Engineer: An exposed phenylalanine sits on a helix of our target, an acyl carrier protein from Burkholderiales, with acidic residues around it. What faces it in this 88-residue minibinder?

Target: MTSTTLVRIASILEKDFHADPLLVLPSTALAELGLDSLALMEFVFAVEDEFELRIPEDRLDPREAGITLQRLCEVIDGLVAARPELSTKSK

Starting binder: MSESEEEEFLEEIERRLERLLEKLKSRAKGVDPEKIDRPIGEVRSDVREVISSVDDDDDDDDDDAIADAIWDKVRKAKEAIEELARRS

In silico complex, binder last:
């Protein structure tokens, strides 16, 4: 697991949310990280701030039991690639 | 449960809510702060009501129901602030 997105997300979880590093794996569900619903919302905000983007509710609901870190990374990667400010193909 | 433990629980909830609301506020740069304060104030009031109701209602659906209600309140405020930012 060498995704830059996962590394940044893991750092947020470990530093700001005290997640167990042994649990921060691609297959780990957000619900398994020991975060309550407020902490999950705080985490979503922290991720949005880290990547300077907005995660639409219909792309990701962190309260949903089946959402894994891998899926979160995929959503973020798609949003980053689609973001006009971060698009380098124009210039 | 002791009054001290309940007070600490409520204070923690409010403190974390305030951090979320501050993040929402910082994302709405360029929007009139007074217009942002309205949905933020509504969330704060709504959450306090939820907490007060659960405190009286010592039920089995306590923490999960509180968390879901708070989540919905914050989500609605996020949508309202995003709409205001779009209109600005």
């Amino acid at each position: 697991m060498t995704s830059t997105t996962l590394v940044r997300i893991a750092s947020i979880l470990e530093k700001d949310f005290h997640a167990d590093p042994l649990l921060v794996l691609p297959s780990t569900a957000l619900a398994e990280l020991g975060l309550d619903s407020l902490a999950l919302m705080e985490f979503v905000f922290a991720v949005e701030d880290e990547f300077e983007l907005r995660i639409p509710e219909d792309r990701l609901d962190p309260r949903e039991a089946g959402i894994t870190l891998q899926r979160l990374c995929e959503v973020i990667d798609g949003l980053v690639a689609a973001r006009p400010e971060l698009s380098t193909k124009s210039k | 449960m002791s009054e001290s433990e309940e007070e600490e629980f409520l204070e923690e909830i409010e403190r974390r809510l305030e951090r979320l609301l501050e993040k929402l506020k910082s994302r709405a740069k360029g929007v009139d702060p007074e217009k942002i304060d309205r949905p933020i104030g509504e969330v704060r009031s709504d959450v306090r009501e939820v907490i007060s109701s659960v405190d009286d209602d010592d039920d089995d659906d306590d923490d999960d129901a509180i968390a879901d209600a708070i989540w919905d309140k914050v989500r609605k405020a996020k949508e309202a602030i995003e709409e205001l930012a779009r209109r600005s």

Analyst: That is the target's F45, met by binder L20, K23, L24 and R27 on helix 1, and V74 and K78 on helix 3. Every structure and binding effect here is computed, with nothing measured.

Engineer: What happens with binder mutations V74W and K78W?

Analyst: The design underperforms in silico. V74 lies against the target's M41 and F45, while K78 touches F45 and pairs with E48. No reliable pose emerges with the tryptophans, which may crowd this patch.

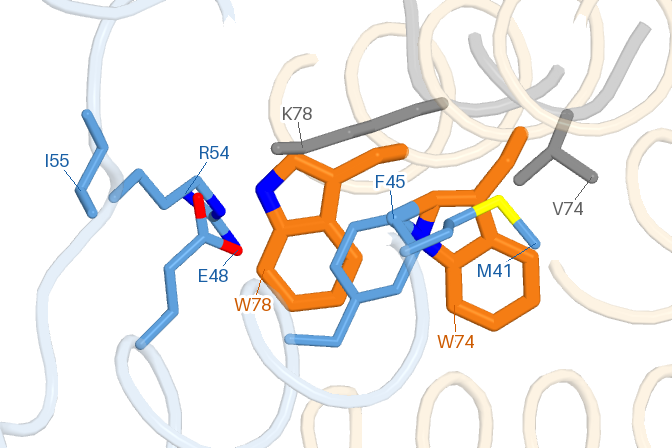
V74W and K78W near target M41, F45 and E48, with old side chains gray, new ones orange and target residues blue. Only one of the repeated predictions is pictured each time, with dashes for its possible hydrogen bonds; the discussion ignores those that don't recur across predictions.

Engineer: And R16Y with V74F?

Analyst: It ranks far lower. R16, on helix 1, forms salt bridges with the target's D36 and E42 and rests on L38 and A39. Tyrosine lacks that charge and phenylalanine adds bulk at 74, but the docking is too uncertain to separate their effects.

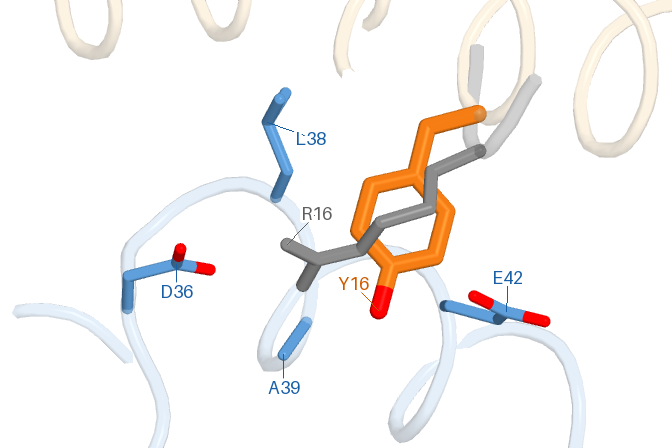
R16Y beside target D36, L38, A39 and E42.

Engineer: How about R16G with K23R?

Analyst: The ranking is about level, so the parent sequence stays. Glycine gives up the contacts at 16, while R23 keeps the target's F45, adds A46 and pairs with D49. That gain may offset the loss; either way, R16 is not indispensable.

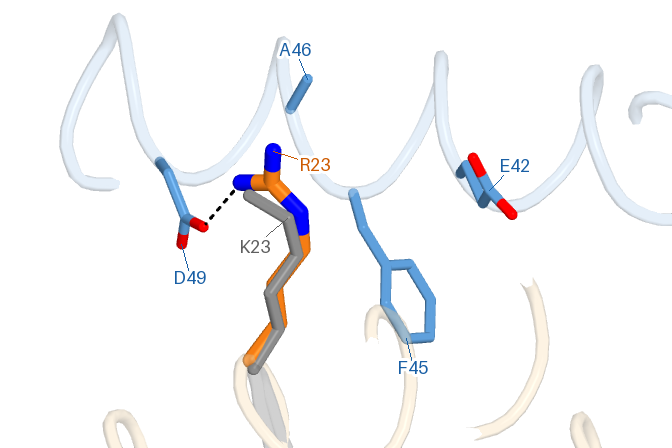
K23R with target E42, F45, A46 and D49.

Engineer: What do R16L and R27V do?

Analyst: This design underperforms by a wide margin in silico. R27 pairs with the target's E48 and D49 and hydrogen-bonds to the F45 backbone. The pose becomes uncertain, plausibly because two positive charges facing an acidic surface disappear together.

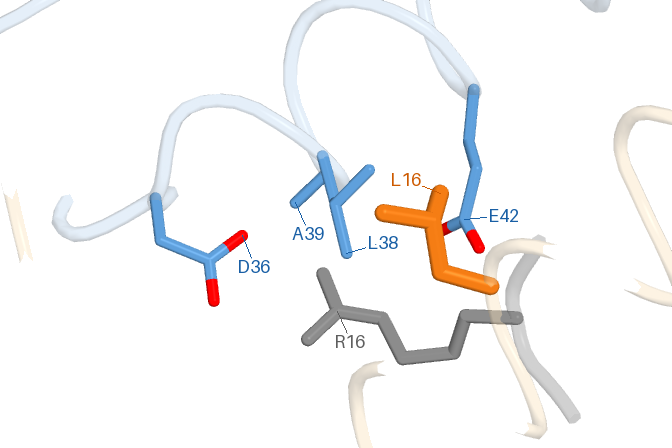
R16L laid onto the parent's pose, near target D36, L38, A39 and E42.

Engineer: And L24T with R27T?

Analyst: It ranks much lower, without a dependable pose. Threonine is probably too short to replace L24 against the target's F45, and it cannot form R27's salt bridges.

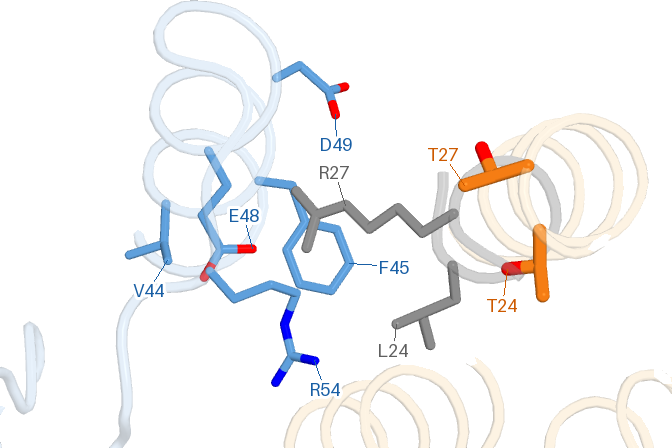
L24T and R27T superimposed on the parent's pose, by target F45, E48 and D49.

Engineer: Where do L20F and E82R land?

Analyst: They rank lower. L20 nestles among the target's M41, E42 and F45, and E82, on helix 3, pairs with R54. The new complex is unresolved, but a ring might fit poorly at 20, and R82 could repel R54.

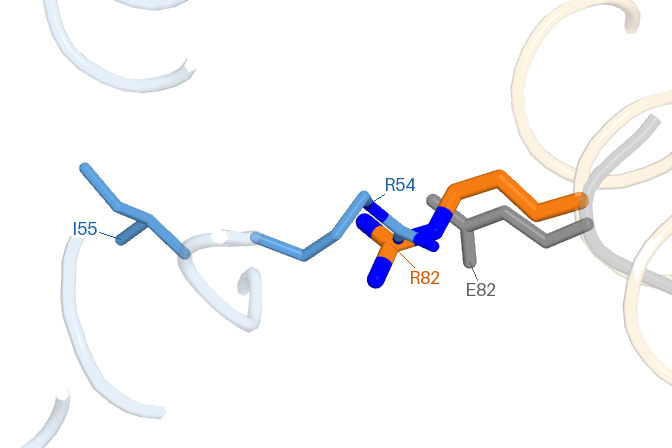
E82R placed on the parent's pose, near target R54 and I55.

Engineer: What about V74A and K78N?

Analyst: That pair underperforms in silico, with no trustworthy placement. Shorter side chains would cover less of the target's M41 and F45, and asparagine has no charge for E48. Both enlarging and shrinking this pair fare worse than keeping it.

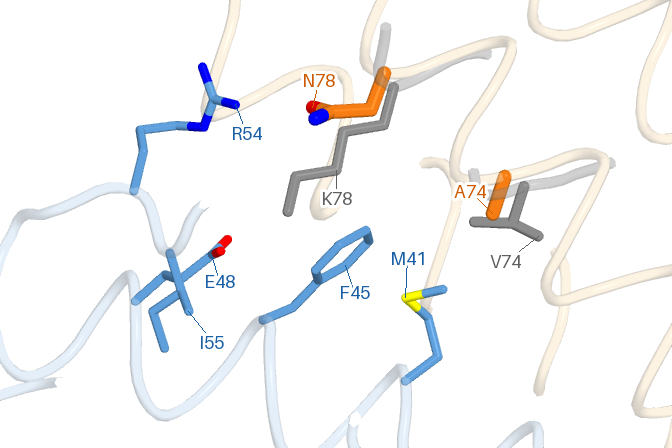
V74A and K78N overlaid on the parent's pose, with target M41, F45 and E48.

Engineer: And R16V with R27K?

Analyst: The design ranks lower, and its pose is uncertain. Valine cannot pair with the target's D36 or E42. Lysine keeps the charge facing E48 and D49, but may not reproduce arginine's hydrogen bonding.

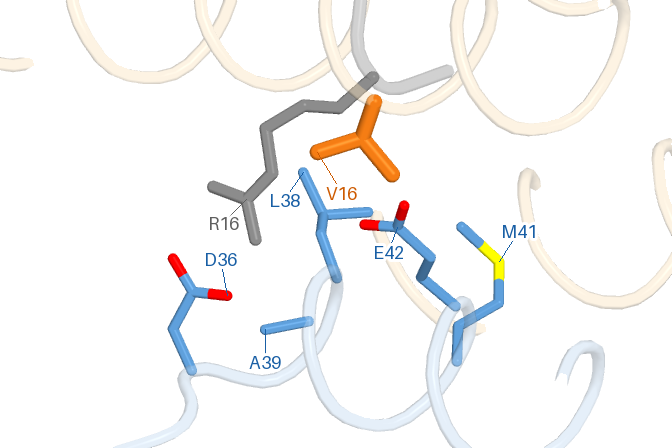
R16V near target D36, L38, A39 and E42.

Engineer: How do R16H and E82L fare?

Analyst: They rank far lower. Mostly neutral histidine and nonpolar leucine would forfeit salt bridges at both ends of the site, to the target's D36 and E42 and to R54. With no credible pose, that remains an inference.

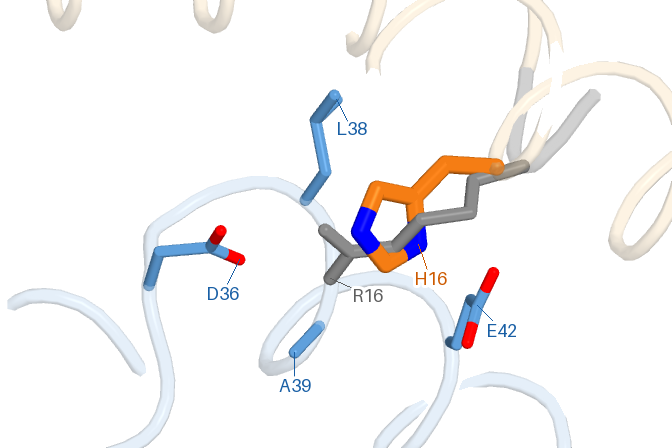
R16H alongside target D36, L38, A39 and E42.

Engineer: What comes of I36V and W71Y?

Analyst: This design outperforms in silico and becomes the parent sequence. Binder position 36, on helix 2, makes no lasting target contact either way. On helix 3, Y71 keeps tryptophan's contacts with the target's S37, M41, P62 and R63, but loses L40. The smaller ring may sit more comfortably, though the contacts don't explain the gain and V36 could contribute.

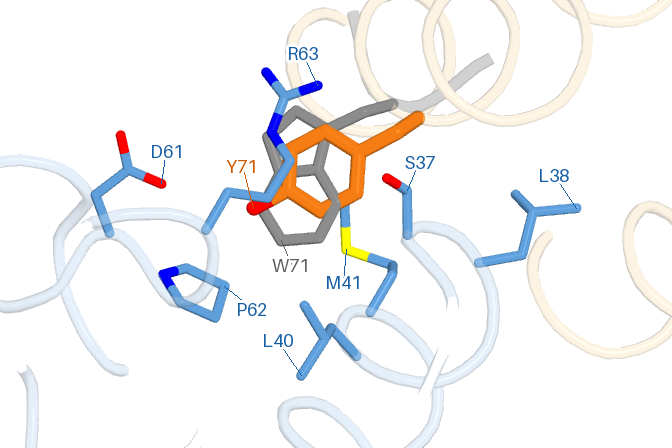
W71Y among target S37, L40, M41, P62 and R63.

Engineer: And A67R with E79R, both on helix 3?

Analyst: It ranks higher, and both mutations carry forward. A67 only grazes the target's S37 and L38, whereas R67 lies against L38 and pairs with D36. At 79, a glutamate uncomfortably near the target's E57 becomes an arginine that forms a salt bridge with it. Binder E82 also no longer sits close to the like-charged E48. Better charge matching is a likely reason.

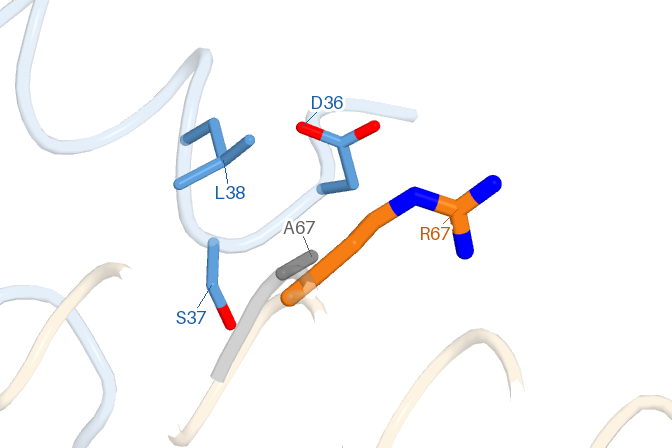
A67R beside target D36, S37 and L38.

Engineer: What about L20Y and D72N?

Analyst: The design underperforms the new parent in silico. Y20 touches the same target residues as leucine, but on helix 3, N72 merely brushes R63, where aspartate made a salt bridge. Helix 1 contacts shift too: R19 and K23 lose their pairings with the target's E42 and D49, while R16 leaves L38 and gains E42. Either mutation could be responsible.

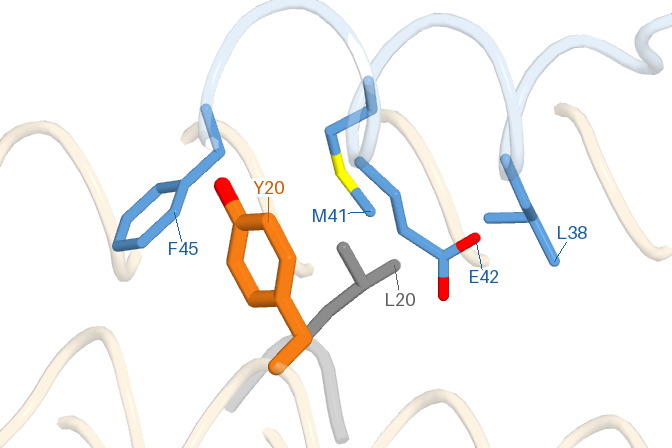
L20Y against target M41, E42 and F45.

Engineer: And D72V with R75N?

Analyst: It ranks lower. V72 also loses the bridge to the target's R63. R75 lies against the target's E57, near the like-charged R63; N75 hydrogen-bonds to E57 and touches M41. Binder R16 again takes E42 from R19. Both designs lacking D72 fall behind, suggesting its charge matters.

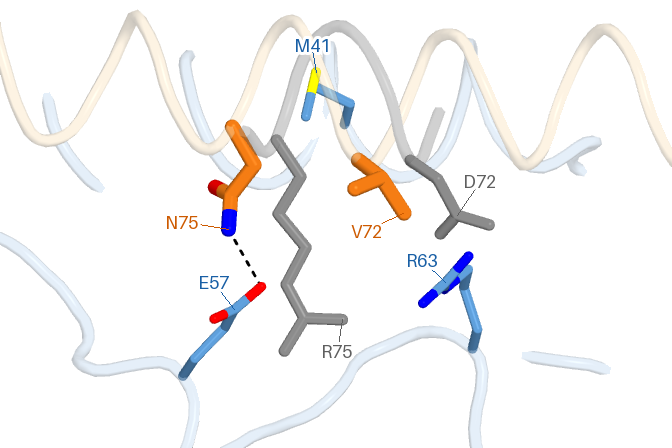
D72V and R75N near target M41, E57 and R63.

Engineer: How does L24M with R75Q compare?

Analyst: It roughly ties, leaving the parent sequence unchanged. M24 covers the target's F45 as leucine does. Q75 touches M41 and hydrogen-bonds to E57 without putting a positive charge near R63, while binder R27 loses its bond to the F45 backbone. A charge at 75 seems optional.

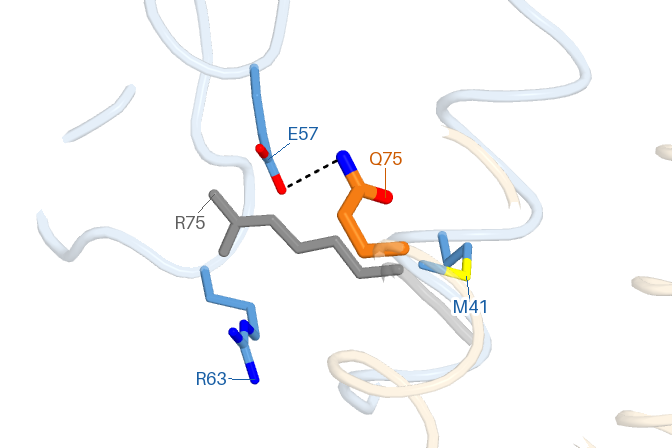
R75Q with target M41, E57 and R63.

Engineer: What do D57A and R67H do?

Analyst: They outperform in silico and enter the parent sequence. Binder position 57 lies in a loop, with no persistent target contact before or after. H67 still rests on the target's D36 and L38 but loses arginine's salt bridge, so the contacts don't account for the improvement. Removing a negative charge from the binder might help against an acidic target.

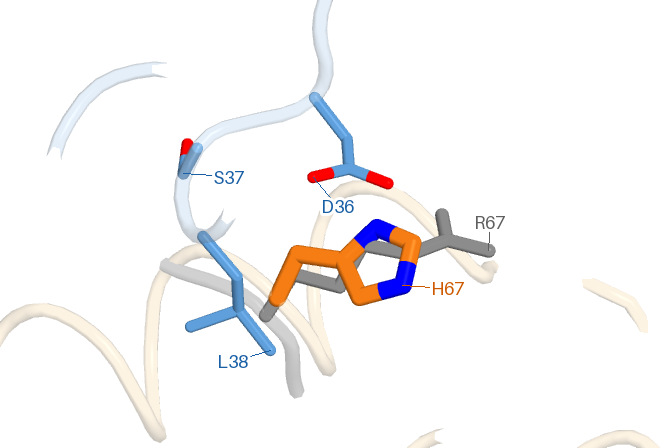
R67H next to target D36, S37 and L38.

Engineer: And R16H with K78R?

Analyst: That design ranks far lower. H16 trades the salt bridge with the target's D36 for a hydrogen bond to E42, touching L38 and A39. R78 keeps F45, pairs with E48 and hydrogen-bonds to the I55 backbone. Binder E12 now sits near the target's D36, also negative. Poorer charge matching there may outweigh the new contacts, though neither mutation is isolated.

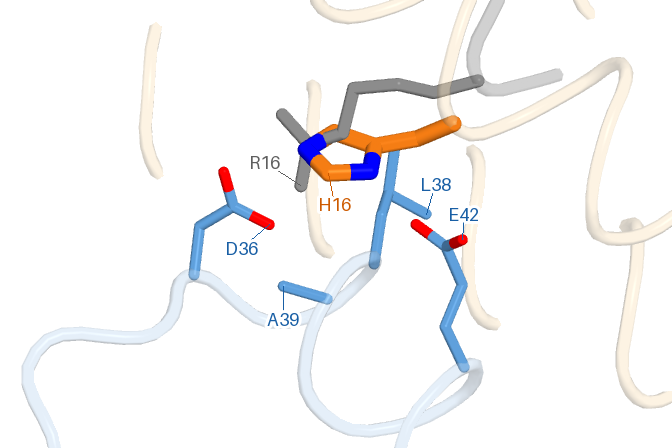
R16H facing target D36, L38, A39 and E42.

Engineer: Which design comes out best overall?

Analyst: The one carrying I36V, D57A, A67H, W71Y and E79R. It ranks far higher than the start, with a confidently predicted interface.

Final binder: MSESEEEEFLEEIERRLERLLEKLKSRAKGVDPEKVDRPIGEVRSDVREVISSVDDADDDDDDDAIHDAIYDKVRKAKRAIEELARRS

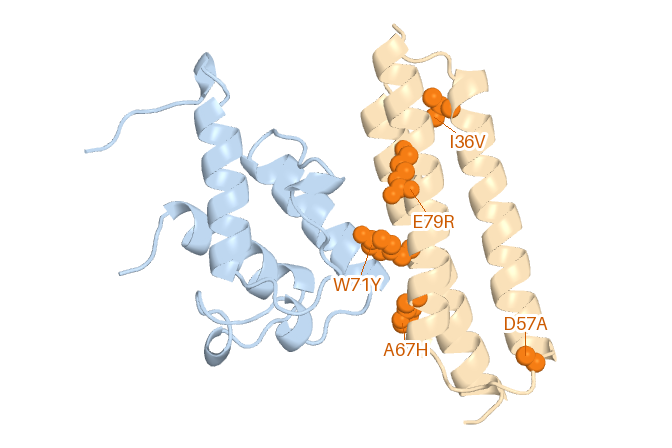
The final complex, with the target pale blue, the binder pale orange and side chains that differ from the start as orange spheres.

Engineer: So what does this target want from a binder?

Analyst: The predictions favor moderately sized nonpolar side chains over the target's M41 and F45: leucine at binder position 20, leucine or methionine at 24, and valine at 74, flanked by K78. Tyrosine suits 71, against the target's S37, M41 and R63, while binder H67 and I70 cover L38.

Around that patch, they favor complementary charges. Binder R16, R19, K23, R27 and R79 meet the target's D36, E42, D49, E48 and E57 respectively, and binder D68 and D72 meet R63. A salt bridge appears unnecessary at 67 or 75.

Since every mutation comes paired, the cautions are tentative: avoid large rings at 20 and 74, shrinking 74 and 78 together, and replacing R27 or D72. Keep R16 too, as the only design that holds level without it also carries K23R.